User: An arginine juts from a loop at this site on bacterial large ribosomal subunit protein uL22. What surrounds it?

Target: MEVRAKLRFVRMGPRKARLVADLIRGKGSEEAVNILRFTQKAAAKIISKLLKSAIANATQKKSIDIDRLYVKQITVDQGPMMKRFMPRALGRATTIRKKTSHIQIVLDEK

Starting nanobody: QVQLQESGGGLVQTGGSLRLSCKASGRTSDIYYTAWSRQAPGKQREFVASIFWLDDETYYSGSVKGRFTVSRDNAKETVYLQMNDLKPEDSAVYYCAAETIIVDLDSDDDDLYWGRGTQVTVSS

A model of the two together, with the target as the first chain:
């Protein structure tokens, strides 16, 4: 049974995010949390929050044992260029100041 | 999912101060970003200030920088907007918005939530 979580419009370029995402692809959930905890990159904090949200959904709502969960897939897609401080709901067009990313994680049972 | 409730608006004289609160409830652990916006009558809604929940990094529009401070109390799941040196042009309905992680991608769940707003009126 797969569990999915996504974080859209991350104010970080996809290259920086992919470097950290690659560290946890295929890892068990607990190992992935520890890898991210000791990775001193801004992307690690963001990806750790995403991973923890997916784990919580799996363990609390779907009653999946955390020992059975692993990172089946983690993808980073390029999003629109945005001003870092503007909410997208205001309808303002993003500027060319900062790249954004969409990050998705898929957990599965071993 | 997430509900937001603003409070702290009211009537204040020019040069005065107010503190707005945005209390989050529901799946608040999924929130990563909160922003304050405002809308005056006959004008478009505009960005005021924002804060990232991971590291408390903040951003301000030019019109409020130096006068307004956004902060967060993680234990109370509340974001504040301290507004000092208020001017009549700051009069507006102030809204908070939260951006969240989407869990369970097959649902119609949104990742952007708005509060109902709170009125701030600055008299001359």
């Amino acid at each position: 049974m797969e569990v999915r979580a996504k974080l859209r419009f991350v104010r970080m370029g996809p290259r920086k995010a992919r470097l950290v995402a690659d560290l946890i692809r295929g890892k068990g959930s607990e190992e992935a949390v520890n890898i991210l905890r000791f990775t001193q990159k801004a992307a690690a904090k963001i990806i750790s929050k995403l991973l923890k949200s997916a784990i919580a959904n799996a363990t609390q709502k779907k009653s999946i044992d955390i020992d059975r969960l692993y990172v089946k897939q983690i993808t980073v897609d390029q999003g629109p260029m945005m001003k870092r401080f503007m909410p997208r709901a205001l309808g303002r067009a993003t500027t060319i100041r900062k790249k954004t990313s969409h990050i998705q994680i898929v957990l599965d049972e071993k | 999912q997430v509900q937001l409730q603003e409070s702290g608006g009211g009537l204040v004289q020019t040069g005065g101060s107010l503190r707005l609160s945005c209390k989050a409830s529901g799946r608040t652990s999924d929130i990563y970003y909160t922003a304050w916006s405002r809308q005056a009558p006959g004008k478009q809604r505009e960005f005021v200030a924002s804060i990232f929940w991971l590291d408390d990094e903040t951003y301000y529009s030019g019109s409020v920088k130096g006068r307004f401070t956004v902060s967060r109390d993680n234990a109370k799941e509340t974001v504040y907007l301290q507004m000092n040196d208020l001017k009549p042009e700051d009069s507006a309905v102030y809204y908070c918005a939260a951006e969240t992680i989407i869990v369970d991608l097959d649902s119609d769940d949104d990742d952007l939530y708005w509060g109902r707003g709170t009125q701030v009126t600055v008299s001359s």

Expert: Strands, a helix and another loop, mixing basic and hydrophobic residues. All structures and binding changes here are computed, not measured. Numbering is sequential along each chain, without an antibody scheme.

User: What comes of changing the binder's D to L at position 30, L to I at 54 and L to P at 105?

Expert: Together they are predicted to strengthen binding, and all are kept. L30 gives up a hydrogen bond to target S53, I54 still rests on target K45, I46 and K49, and P105 retains only target R4. Binder I31 gains a backbone hydrogen bond to target K49, which may help, but no substitution can be credited individually.

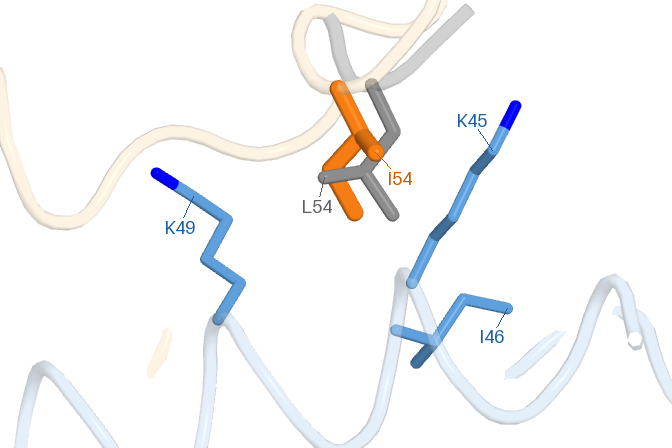
L to I at position 54 beside target K45, I46 and K49, with the old side chain gray, the new orange and the target blue. Dashes in these pictures mark polar contacts in a single prediction; the text follows the consensus of the predictions, so the two can differ.

User: And V to Y at position 103, in CDR3?

Expert: This is predicted to weaken binding greatly. V103 lies against target N57, perhaps with too little room for a ring. The variant has no reliable pose to confirm that.

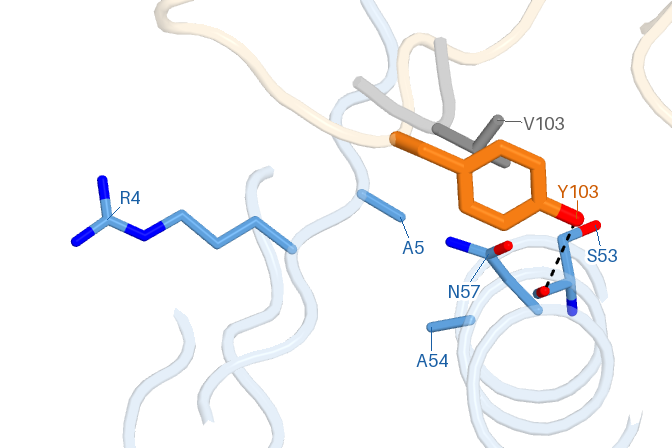
V to Y at position 103, near target A5, S53 and N57.

User: What about T to I at position 100?

Expert: Predicted binding weakens sharply, and the placement is uncertain. T100 only grazes target L7, so its contacts do not explain the loss.

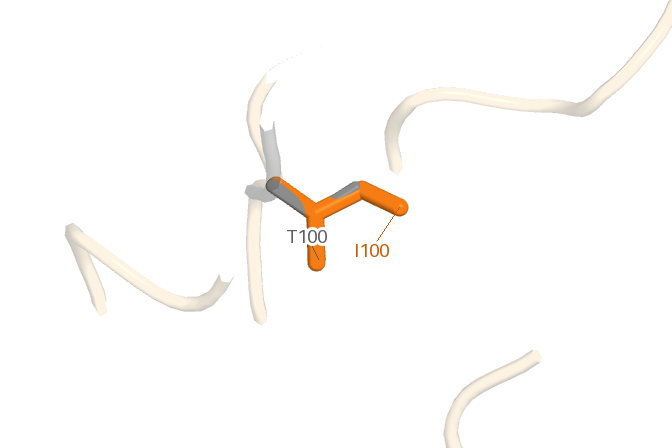
T to I at position 100, overlaid on the earlier pose, with no target residue close enough to draw.

User: Y to H at position 33, in CDR1?

Expert: It is predicted to weaken binding severely, leaving no dependable pose. Y33 covers target F85, M86 and P87 and hydrogen-bonds to the backbone of the first two. A shorter ring presumably cannot do both jobs.

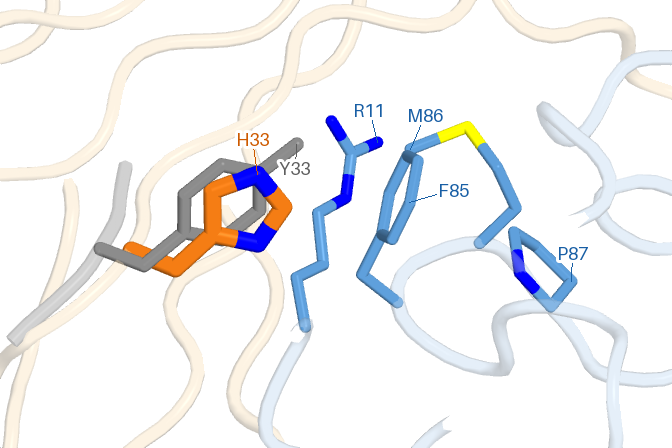
Y to H at position 33, beside target F85, M86 and P87.

User: Suppose S becomes D at position 29, Y becomes Q at 33 and Y becomes N at 59?

Expert: Binding is predicted to weaken greatly. D29 keeps the backbone bond to target K49, but Q33 retains only packing on target F85, which N59 leaves. The binder shifts and loses contacts with target P87 and L90, plausibly for lack of the two rings.

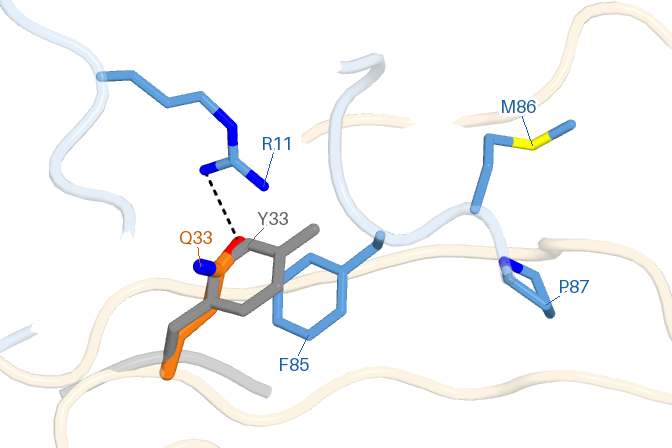
Y to Q at position 33, beside target F85, M86 and P87.

User: How about S to T at position 50, E to D at 57 and E to R at 99?

Expert: The trio is predicted to strengthen binding and carries forward. R99 lies on target F9, forfeiting a salt bridge to target R11 and approaching the like charge of target R8. T50 drops a hydrogen bond to target F85. However, binder D57 now pairs with R11, binder F52 packs against it, and binder Y32 bonds to its backbone. This regrouping may outweigh the losses.

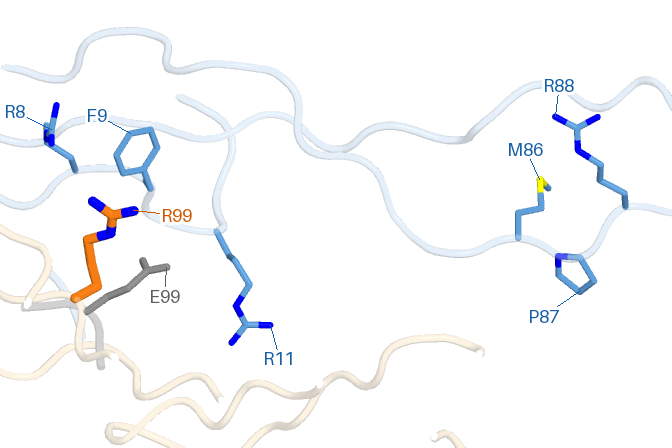
E to R at position 99, among target R8, F9 and R11.

User: D to F at position 111, in CDR3?

Expert: That is predicted to weaken binding. The salt bridge to target R8 disappears, F111 finds no lasting partner, and the pose moves. The acid probably helps hold this basic strand.

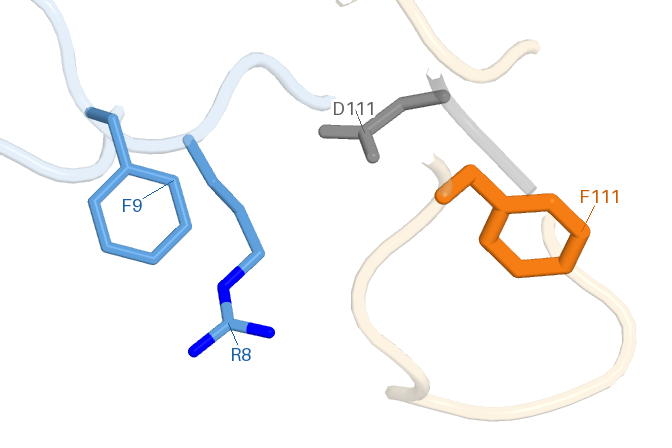
D to F at position 111, near target R8 and F9.

User: What of I to L at position 31, F to Y at 52 and I to F at 101?

Expert: The variant is predicted to weaken binding. Y52 adds a hydrogen bond to target R11, but the binder shifts and L31 loses the backbone bond to target K49. F101 keeps target L7, K49 and L50 while losing S53, suggesting a poorer fit against the helix.

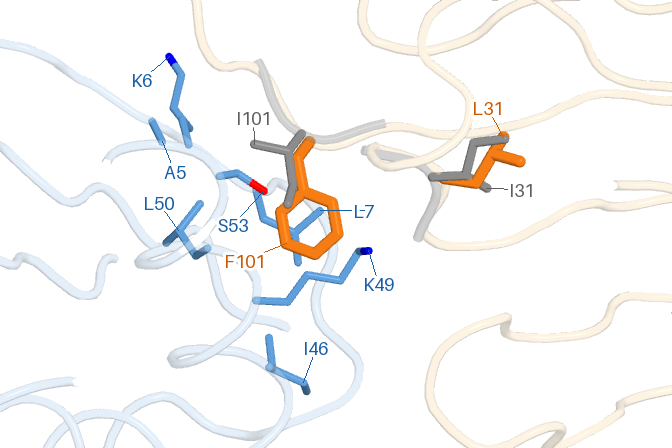
I to F at position 101 and I to L at 31, near target L7, K49, L50 and S53.

User: I to D at position 54, P to Y at 105 and D to Y at 111?

Expert: Predicted binding is essentially unchanged, so these are not kept. D54 trades packing on target K45 and I46 for a salt bridge to target R11. Y105 spreads from target R4 across A5, K6 and Q104, while Y111 loses the bridge to target R8. Gains and losses may cancel.

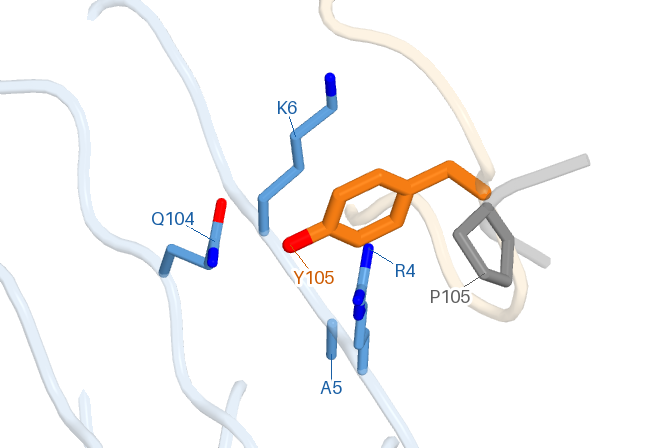
P to Y at position 105, against target R4, A5, K6 and Q104.

User: Y to F at position 59, R to N at 99 and I to V at 101?

Expert: These are predicted to weaken binding drastically. N99 leaves target F9, V101 loses its packing between strand and helix, and salt bridges to target R11 break. F59 meets target T59 and Q60, suggesting substantial displacement.

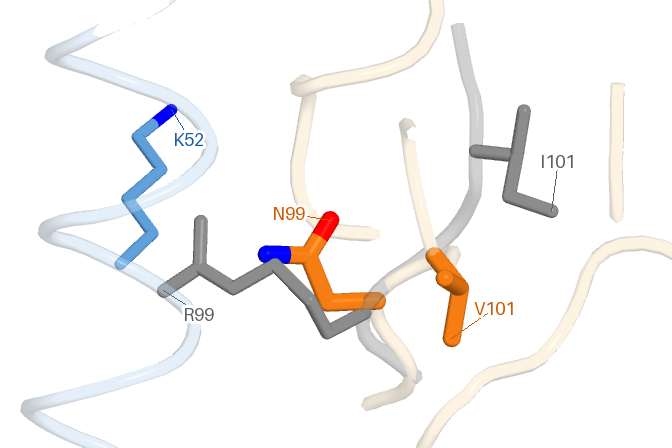
I to V at position 101 and R to N at 99, near target K52, with the old binder overlaid on the new pose.

User: I to E at position 31, alone?

Expert: It is predicted to weaken binding greatly. The pose changes and the backbone bond to target K49 vanishes. Since that bond uses the main chain, isoleucine may matter by positioning CDR1.

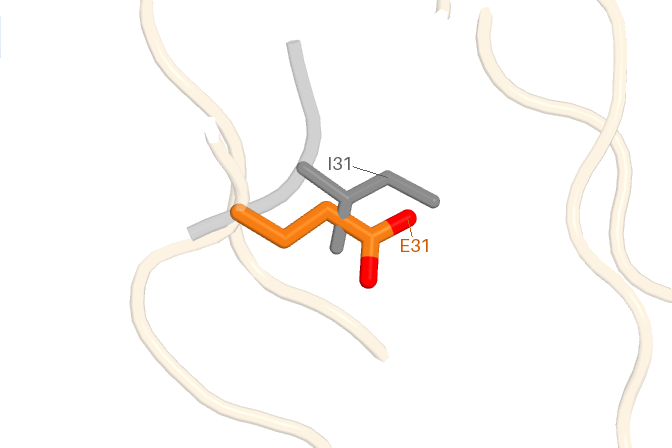
I to E at position 31, with no target residue close enough to draw.

User: R to W at position 27, in CDR1?

Expert: This substitution is predicted to strengthen binding and joins the best design so far. R27 sits near the like charge of target K61, whereas W27 packs on target K61 and N57. Replacing repulsion with a broad ring likely helps, and binder D104 gains a salt bridge to target K62.

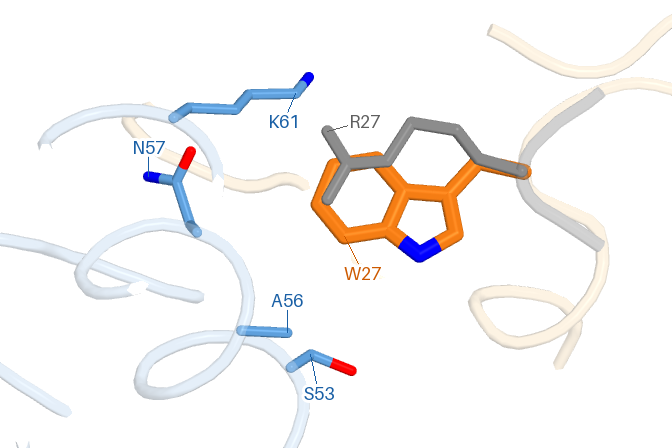
R to W at position 27, beside target N57 and K61.

User: Y to S at position 59, I to F at 102 and P to N at 105?

Expert: Predicted binding weakens steeply. F102 preserves the backbone pairing with target K6, but S59 leaves target R84 and N105 leaves target R4. The binder shifts, and its D104 loses hydrogen bonds to target R4 and N57, perhaps because proline no longer stiffens the loop.

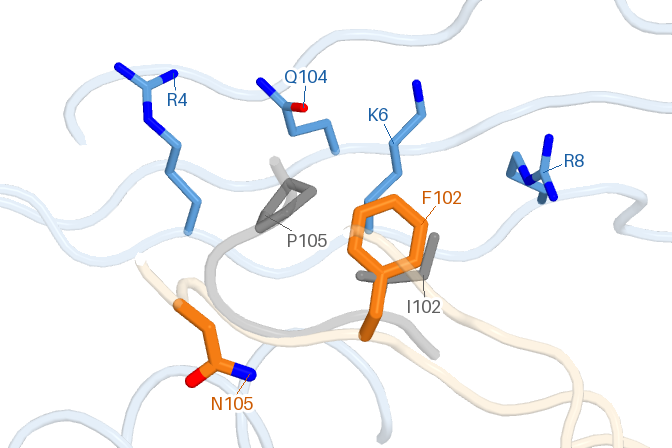
I to F at position 102 and P to N at 105, near target R4, K6 and R8.

User: I to V at position 54, R to I at 99 and V to L at 103?

Expert: They are predicted to weaken binding. V54 swaps target K45 and I46 for K49, and I99 leaves target F9. L103 adds target A5 and S53, yet neighboring binder D104 loses its hydrogen bonds to target R4 and N57. Extra bulk may unseat the loop, though it is not tested alone here.

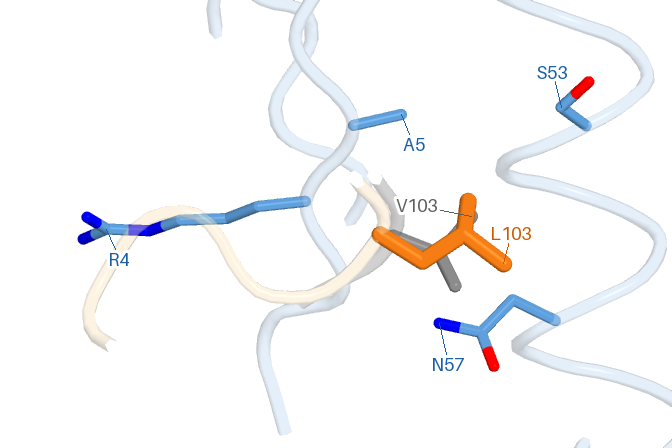
V to L at position 103, among target A5, S53 and N57.

User: A to V at position 35, F to L at 52 and D to G at 111?

Expert: The combination is predicted to weaken binding. V35 merely brushes target F85 and M86, L52 keeps F85 but leaves target R11, and G111 cannot pair with target R8. Binder D55 and D57 also lose their bridges to R11, so the ring at 52 may help hold that arginine.

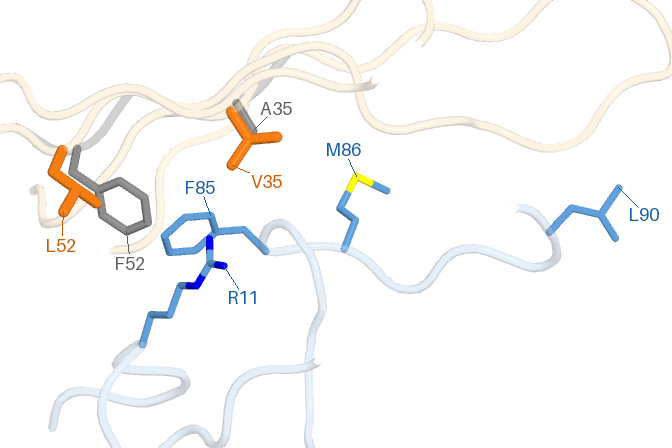
F to L at position 52 and A to V at 35, near target R11, F85 and M86.

User: I to Q at position 31, I to E at 101 and L to I at 112?

Expert: Binding is predicted to weaken greatly, with no trustworthy pose. Binder L112 has no stable contact to lose, but I31 bonds to target K49 and I101 nestles against target L7 and L50. Burying a charge there is a plausible cost.

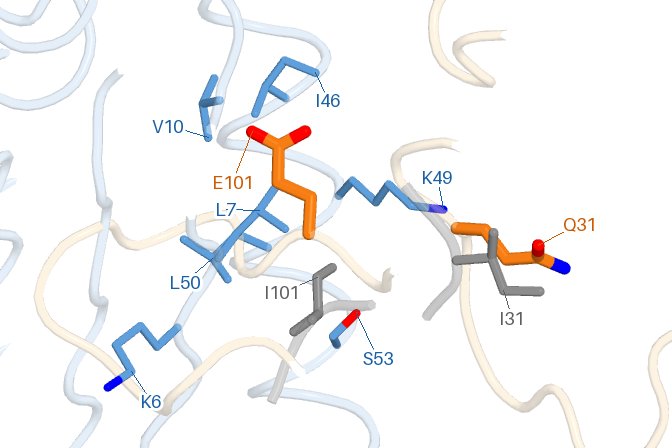
I to E at position 101 and I to Q at 31, overlaid on the earlier pose near target L7, K49 and L50.

User: Which design comes out best?

Expert: The one carrying W27, L30, T50, I54, D57, R99 and P105. It has a confidently modelled interface and is predicted to bind far more strongly than the start.

Its sequence: QVQLQESGGGLVQTGGSLRLSCKASGWTSLIYYTAWSRQAPGKQREFVATIFWIDDDTYYSGSVKGRFTVSRDNAKETVYLQMNDLKPEDSAVYYCAARTIIVDPDSDDDDLYWGRGTQVTVSS

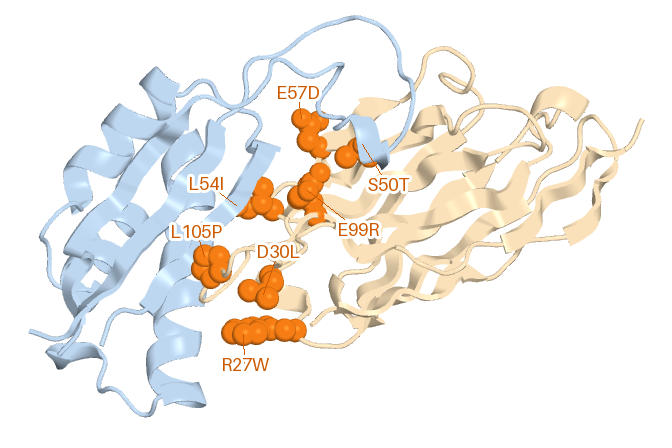
The final complex, with the target pale blue, the binder pale orange and changed side chains as orange spheres.

User: What does this target want from a binder?

Expert: The predictions favor surrounding target R11 with acids at binder positions 55 and 57 and rings at 32 and 52, and offering target R8 an acid at 111. Along the target helix, they favor tryptophan at 27, isoleucine at 31 and 101, and compact valine at 103. The backbone at binder positions 102 and 104 pairs with target K6 and R4.

They favor retaining binder Y33 and T100, although the contacts explain neither fully in the final design. They disfavor a positive charge beside target K61, glutamate at binder position 31 and a large ring at 103. Preferences drawn from grouped substitutions, including those at 52, 57 and 101, remain more tentative.